The target was a PAS domain-containing protein from Parvibaculaceae.

Target sequence: MLQKKQETLGYSSGPVDAPSHASNQALLEYWENGRSAGAPLMRADFDPLHLPKLLPGIFLTEPAGEDFRFRLVGSHVEDRMQRKLTGKTLSEVFGPELGRETAQIYRGVAGGCTPLTLRGHYVGDNLEHIDFEVLHLAIQFEDGQRGVIGGQFAFD

Starting nanobody, numbered sequentially along the chain: QVQLQESGGGLVQPGGSLRLSCAASGRTISDDAVSWFRQAPGKEREFVAVARWEGAPSFYADSVQGRFTVSRDDAKNTVYLQMNSLKPEDTAVYYCAILQFPLGFEPLAYWGQGTQVTVSA

All structures and changes in binding described here were computed, and none was measured.

The first variant carried E106L in CDR3 of the nanobody, where Glu106 had rested against the target's Tyr11. The modelled interface was essentially unchanged, and the starting design remained the template. Leucine lay against the same tyrosine, suggesting that this contact did not depend on a charge.

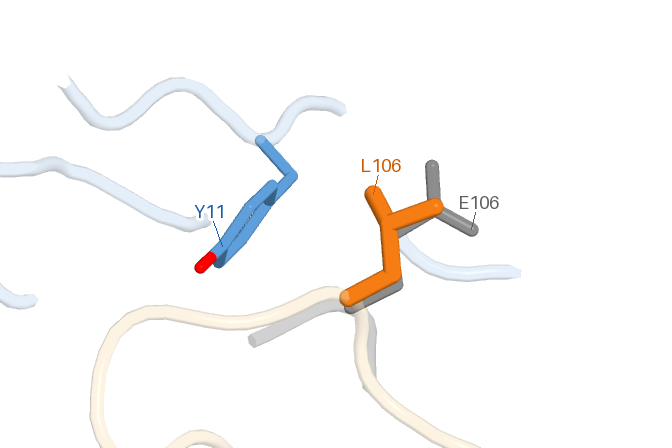
E106L beside target Tyr11, with the old side chain in gray, the new one in orange and target residues in blue. The close-ups each come from a single predicted structure, whose polar contacts are dashed; the text counts only contacts that most of the models share.

Q100D replaced a CDR3 glutamine that had packed against target Met81, Gln82 and Arg83 and hydrogen-bonded to the backbone of Gln82. The calculation strongly disfavored the mutation, and it was dropped. No reliable binding pose emerged. Aspartate is shorter and charged, so it may have lost the packing while being costly to bury beside methionine.

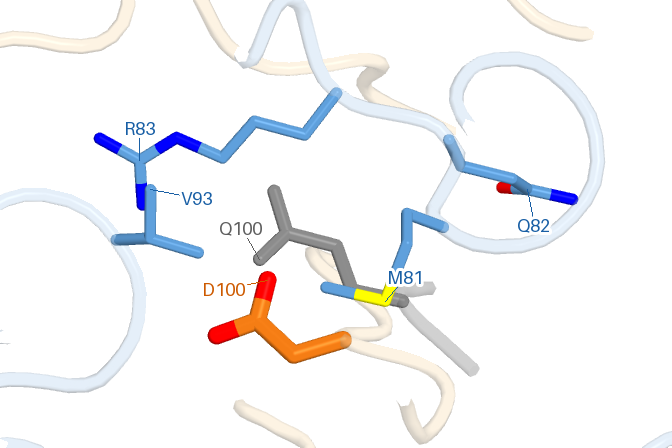
Q100D with target Met81, Gln82, Arg83 and Val93.

In CDR2, W53E removed a tryptophan that had lain across target Glu78, Gln82, Arg83 and Lys84. The modelled interface deteriorated sharply, so the template kept Trp53. This variant could not be placed on the target with confidence. Although the patch is polar, its long side chains offer carbon surface to a broad ring, which glutamate probably could not replace.

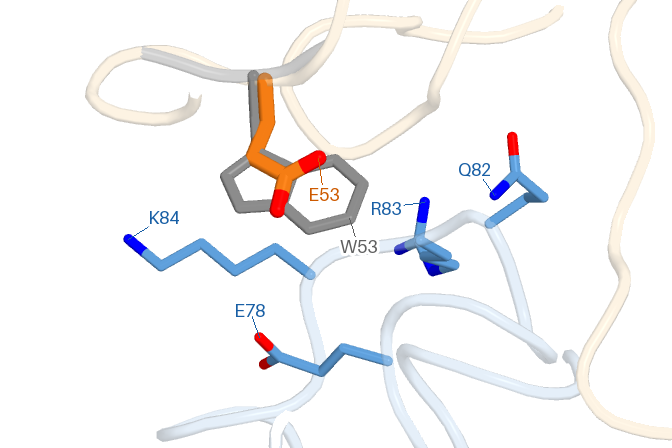
W53E laid onto the template's pose, with target Glu78, Gln82, Arg83 and Lys84.

A56R changed another CDR2 residue, an alanine with no consistent target contact. The calculation favored this variant, which became the template. Arg56 formed salt bridges with Glu78 and Asp79 on a target helix. Its length and positive charge apparently brought this acidic pair within reach.

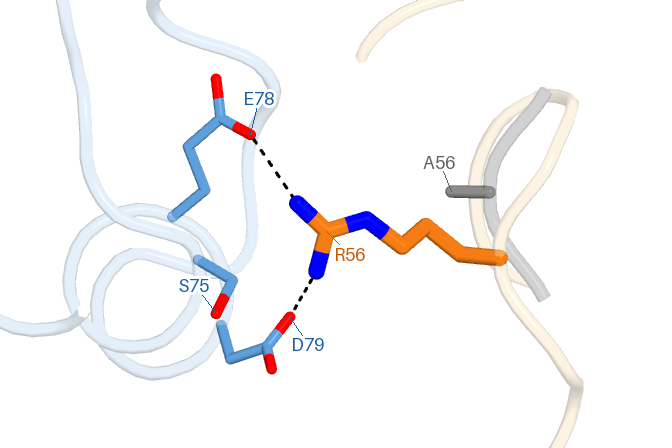
A56R with target Ser75, Glu78 and Asp79.

R56F then exchanged that salt-bridging arginine for an aromatic residue. The modelled interface deteriorated, and Arg56 stayed. Phenylalanine only grazed target Glu78 and Asp79; elsewhere, the nanobody's Arg45 lost a salt bridge to target Glu7, and its Gln100 lost contact with Met81. Together with the alanine comparison, this suggested that position 56 benefited from charge rather than bulk alone.

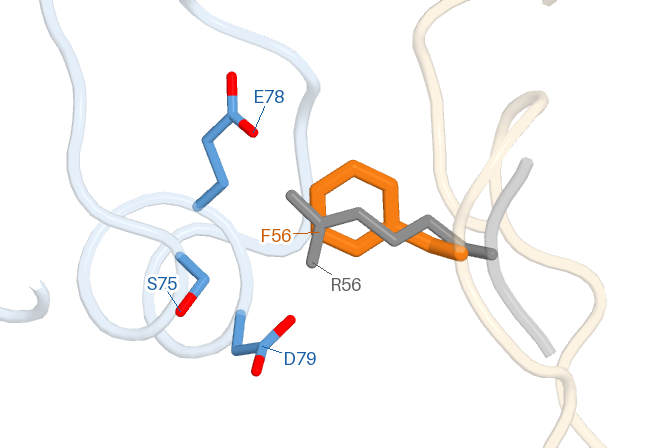
R56F with target Ser75, Glu78 and Asp79.

R52K altered the CDR2 arginine that had also paired with target Asp79. The calculation showed no real preference, and the template was retained. Lysine preserved the salt bridge, so either positive side chain seemed adequate. Nearby, the nanobody's Arg56 gained contact with target Ser75, while its Gln100 and Phe105 lost packing on Met81 and Phe94, respectively.

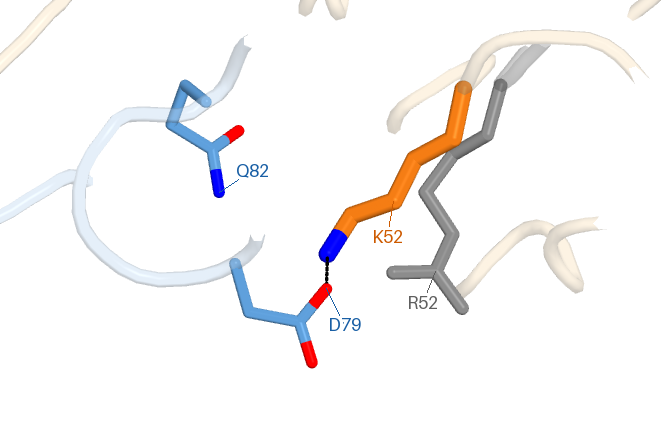
R52K with target Asp79 and Gln82.

L108I changed the branching of a CDR3 leucine that had made no lasting contact with the target. The modelled interface improved, and the mutation was carried forward. Isoleucine merely brushed target Val93. The nanobody's Phe105 gained packing on target Ile105, while its Arg45 lost the salt bridge to Glu7. These contacts did not clearly explain the gain, which may have been indirect.

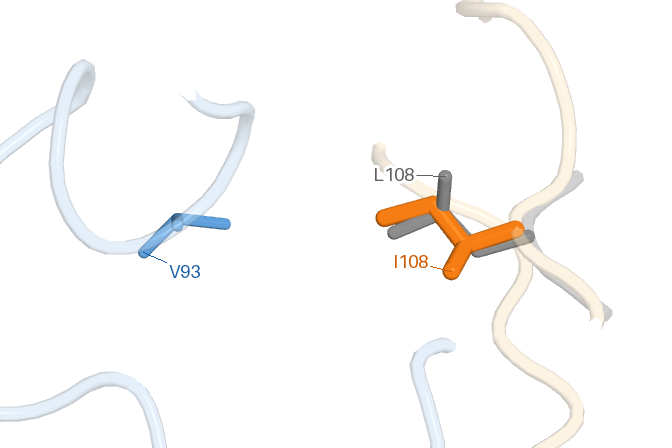
L108I with target Val93.

The next variant combined L99F, Q100F and G104N in CDR3. Leu99 had lightly touched target Met81, Gln82 and Asp125, Gln100 had packed on Met81, Gln82 and Arg83, and the backbone of Gly104 had hydrogen-bonded to Tyr11 and Ser13. The combination was favored by the calculation and became the template.

The pose shifted. Phe99 packed on target Asp125, Phe100 reached Val93 and Phe94 while still touching Met81 and Arg83, and Asn104 kept the backbone bond to Tyr11. Among the nanobody's unchanged residues, Phe101 gained contact with target Gly124 and Asp125, and Leu103 gained a backbone bond to Tyr11, although Pro102, Leu103 and Phe105 each lost some packing. Better coverage of the hydrophobic helical surface was a plausible benefit, but this comparison could not assign credit to any one mutation.

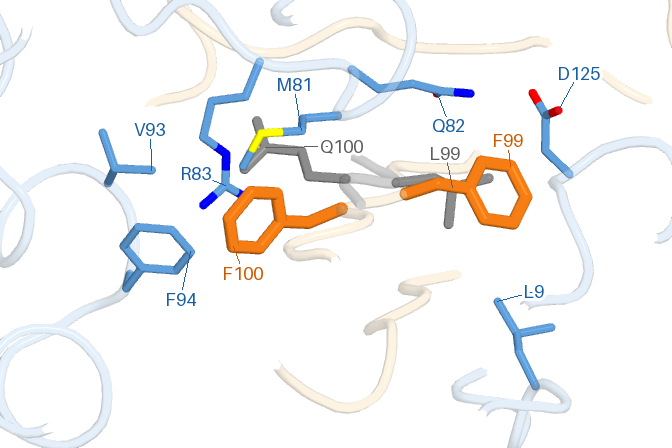
Q100F and L99F with target Leu9, Met81, Gln82, Arg83, Val93, Phe94 and Asp125.

In CDR1, D31T replaced an aspartate that had formed a salt bridge with target Lys88, packed on Lys84 and bonded to it backbone to backbone. The calculation disfavored this by a wide margin, and Asp31 was kept. Threonine preserved the Lys84 contacts and hydrogen-bonded to Lys88, but a neutral hydroxyl was probably a poor substitute for the charge. Other contacts also rearranged, including loss of the backbone bond between the nanobody's Phe101 and target Met81.

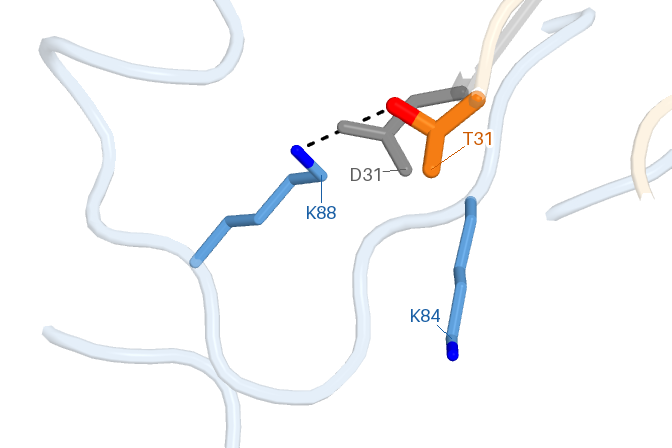
D31T with target Lys84 and Lys88.

E106P returned to the CDR3 glutamate resting on target Tyr11. The modelled interface improved greatly, and this variant became the template. Proline packed on both Thr8 and Tyr11, and the nanobody's Leu103 gained contacts with target Arg80 and Val134. Since leucine at 106 had made no difference in the starting design, removing the charge was unlikely to be the whole explanation. Proline's constrained backbone, next to the nanobody's Pro107, may have held the loop in a suitable shape.

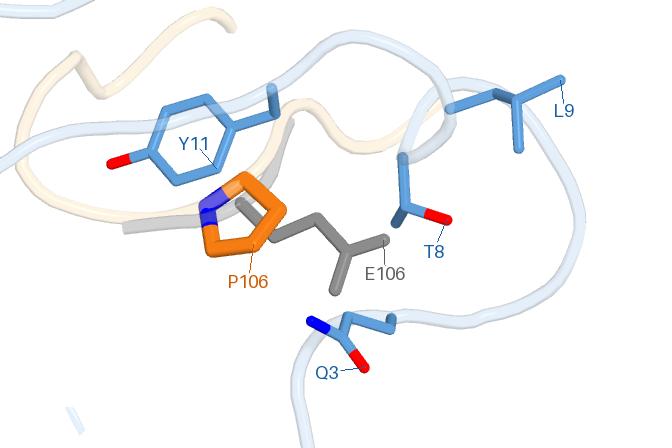
E106P with target Gln3, Thr8, Leu9 and Tyr11.

I108K introduced a charge at a CDR3 position where isoleucine, in this template, had no persistent target contact. The modelled interface neither improved nor deteriorated appreciably, so Ile108 remained. Lysine just skimmed target Leu98, and the nanobody's Asp31 gained packing on Lys88. Such tolerance fitted a position at the edge of the interface, though it left the earlier preference for isoleucine over leucine unexplained.

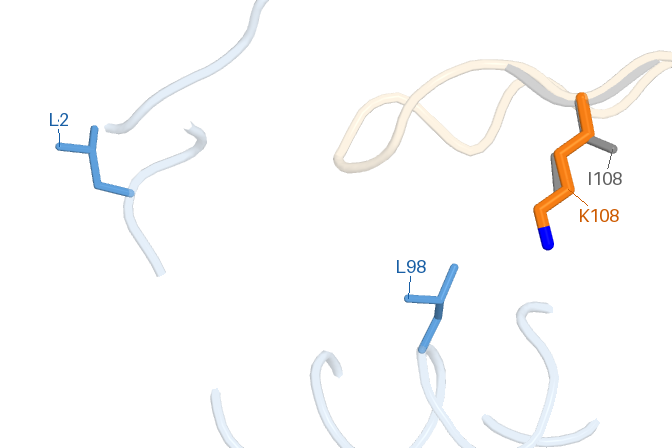
I108K with target Leu2 and Leu98.

F100Y added a hydroxyl to the CDR3 ring that had packed against target Met81, Arg83, Val93 and Phe94. The variant was disfavored by the calculation and set aside. Tyrosine still touched Met81 and Arg83 but lost Val93 and Phe94. The polar tip probably suited that hydrophobic surface poorly, in keeping with the earlier result for aspartate here.

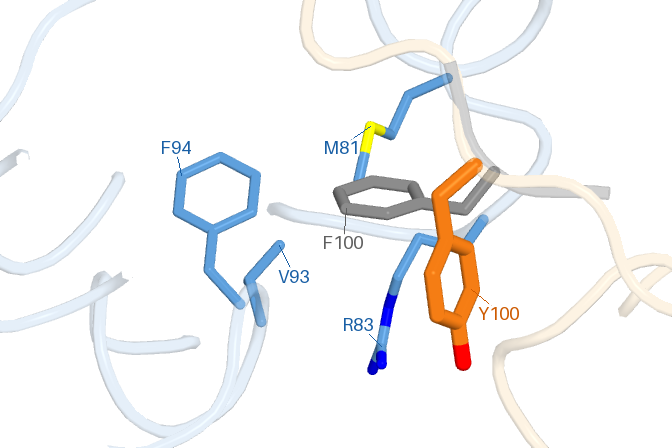
F100Y with target Met81, Arg83, Val93 and Phe94.

F101Y made the same substitution next door, where Phe101 had packed on target Gln82, Tyr122, Gly124 and Asp125 and shared a backbone hydrogen bond with Met81. The calculation rated the two about equally, and the template stood. Tyrosine kept the backbone bond and most of the packing, and it hydrogen-bonded to both the side chain and backbone of Asp125. Those bonds may only have repaid the cost of taking the hydroxyl out of water.

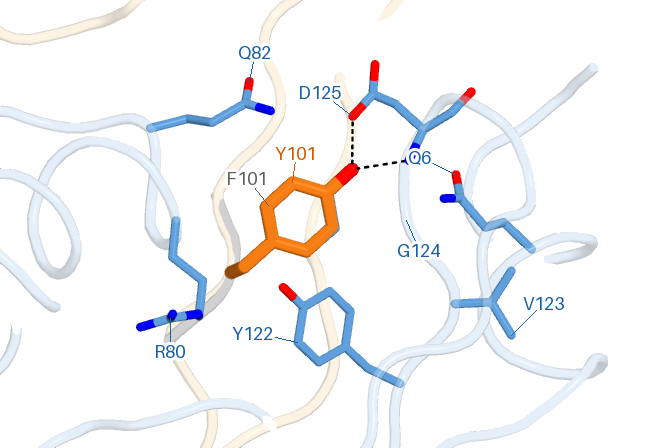
F101Y with target Gln6, Arg80, Gln82, Tyr122, Val123, Gly124 and Asp125.

P107H replaced the CDR3 proline that had lain against target Tyr11 and Tyr122. The modelled interface deteriorated severely, and Pro107 was retained. Histidine kept the Tyr122 contact and made a backbone bond to Leu9, but lost Tyr11, and the pose moved. Despite new contacts elsewhere, the nanobody's Phe100 lost its packing on target Met81, and Phe101 lost both its bond to Met81 and its contact with Gly124. Proline had probably helped to position much of the loop.

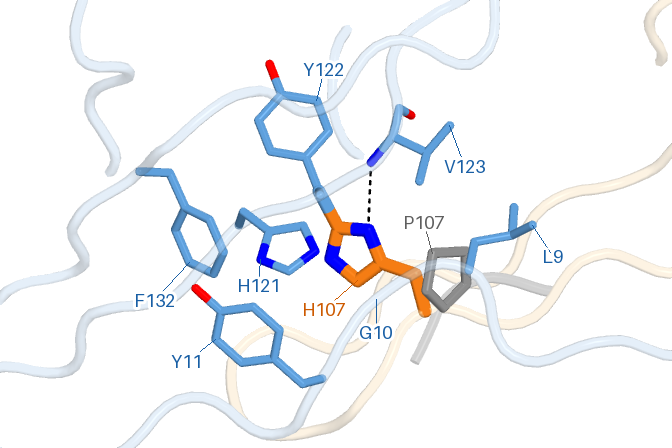
P107H with target Leu9, Gly10, Tyr11, His121, Tyr122, Val123 and Phe132.

N104G restored the original glycine in CDR3, where Asn104 had hydrogen-bonded to target Thr102 and, through its backbone, to Tyr11. This was heavily disfavored by the calculation, and the template kept asparagine. Glycine lost both bonds and made only glancing contact with target Ser13 and Phe132, while the nanobody's Leu103 also lost its backbone bond to Tyr11. Asn104 therefore mattered in this template, perhaps by anchoring a turn that glycine left too flexible.

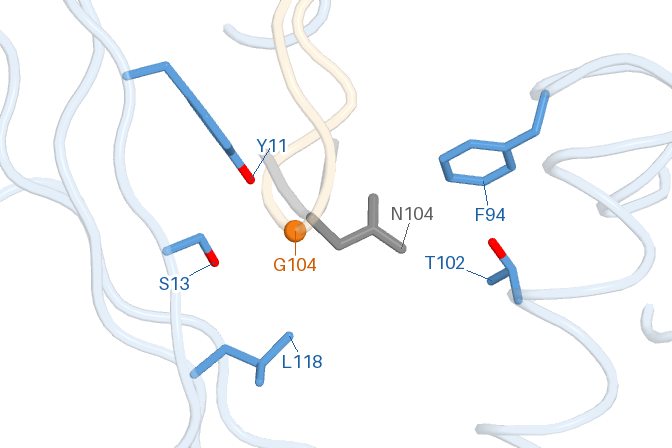
N104G with target Tyr11, Ser13, Phe94, Thr102 and Leu118.

The best design overall carried A56R, L99F, Q100F, G104N, E106P and L108I. The calculation favored it strongly over the starting nanobody and modelled its interface with confidence.

Final sequence: QVQLQESGGGLVQPGGSLRLSCAASGRTISDDAVSWFRQAPGKEREFVAVARWEGRPSFYADSVQGRFTVSRDDAKNTVYLQMNSLKPEDTAVYYCAIFFFPLNFPPIAYWGQGTQVTVSA

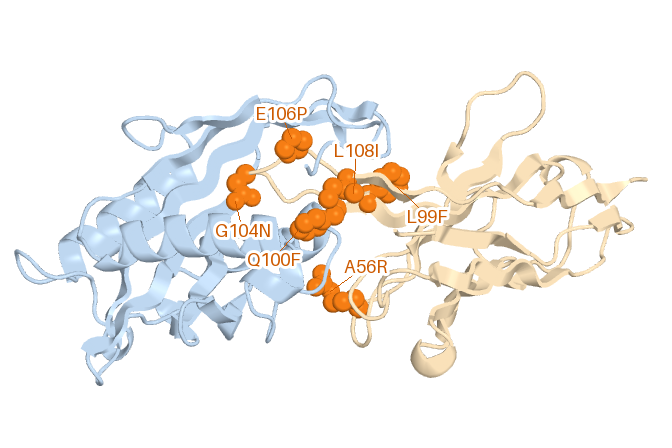
The whole final complex, with the target in pale blue, the nanobody in pale orange and side chains that differ from the start as orange spheres.

For this target, the predictions favored a largely hydrophobic, constrained CDR3. Phenylalanine suited position 100, against target Met81, Val93 and Phe94, whereas position 101, near Asp125, accepted phenylalanine or tyrosine. Asparagine was preferred at 104, where it bonded to target Thr102 and Tyr11, and prolines at 106 and 107 beside that tyrosine. The nanobody's Leu103 and Phe105 also packed extensively, but were never varied, and Phe99 was never tested alone.

Around this core, the predictions favored complementary charges: aspartate at 31 facing target Lys88, arginine or lysine at 52 facing Asp79, and arginine at 56 facing Glu78 and Asp79. They also favored keeping the broad tryptophan ring at 53. The changes they argued against were neutralizing 31 or 56, placing an acid at 53 or 100, adding a hydroxyl to the ring at 100, and giving up Asn104 or either of the prolines at 106 and 107.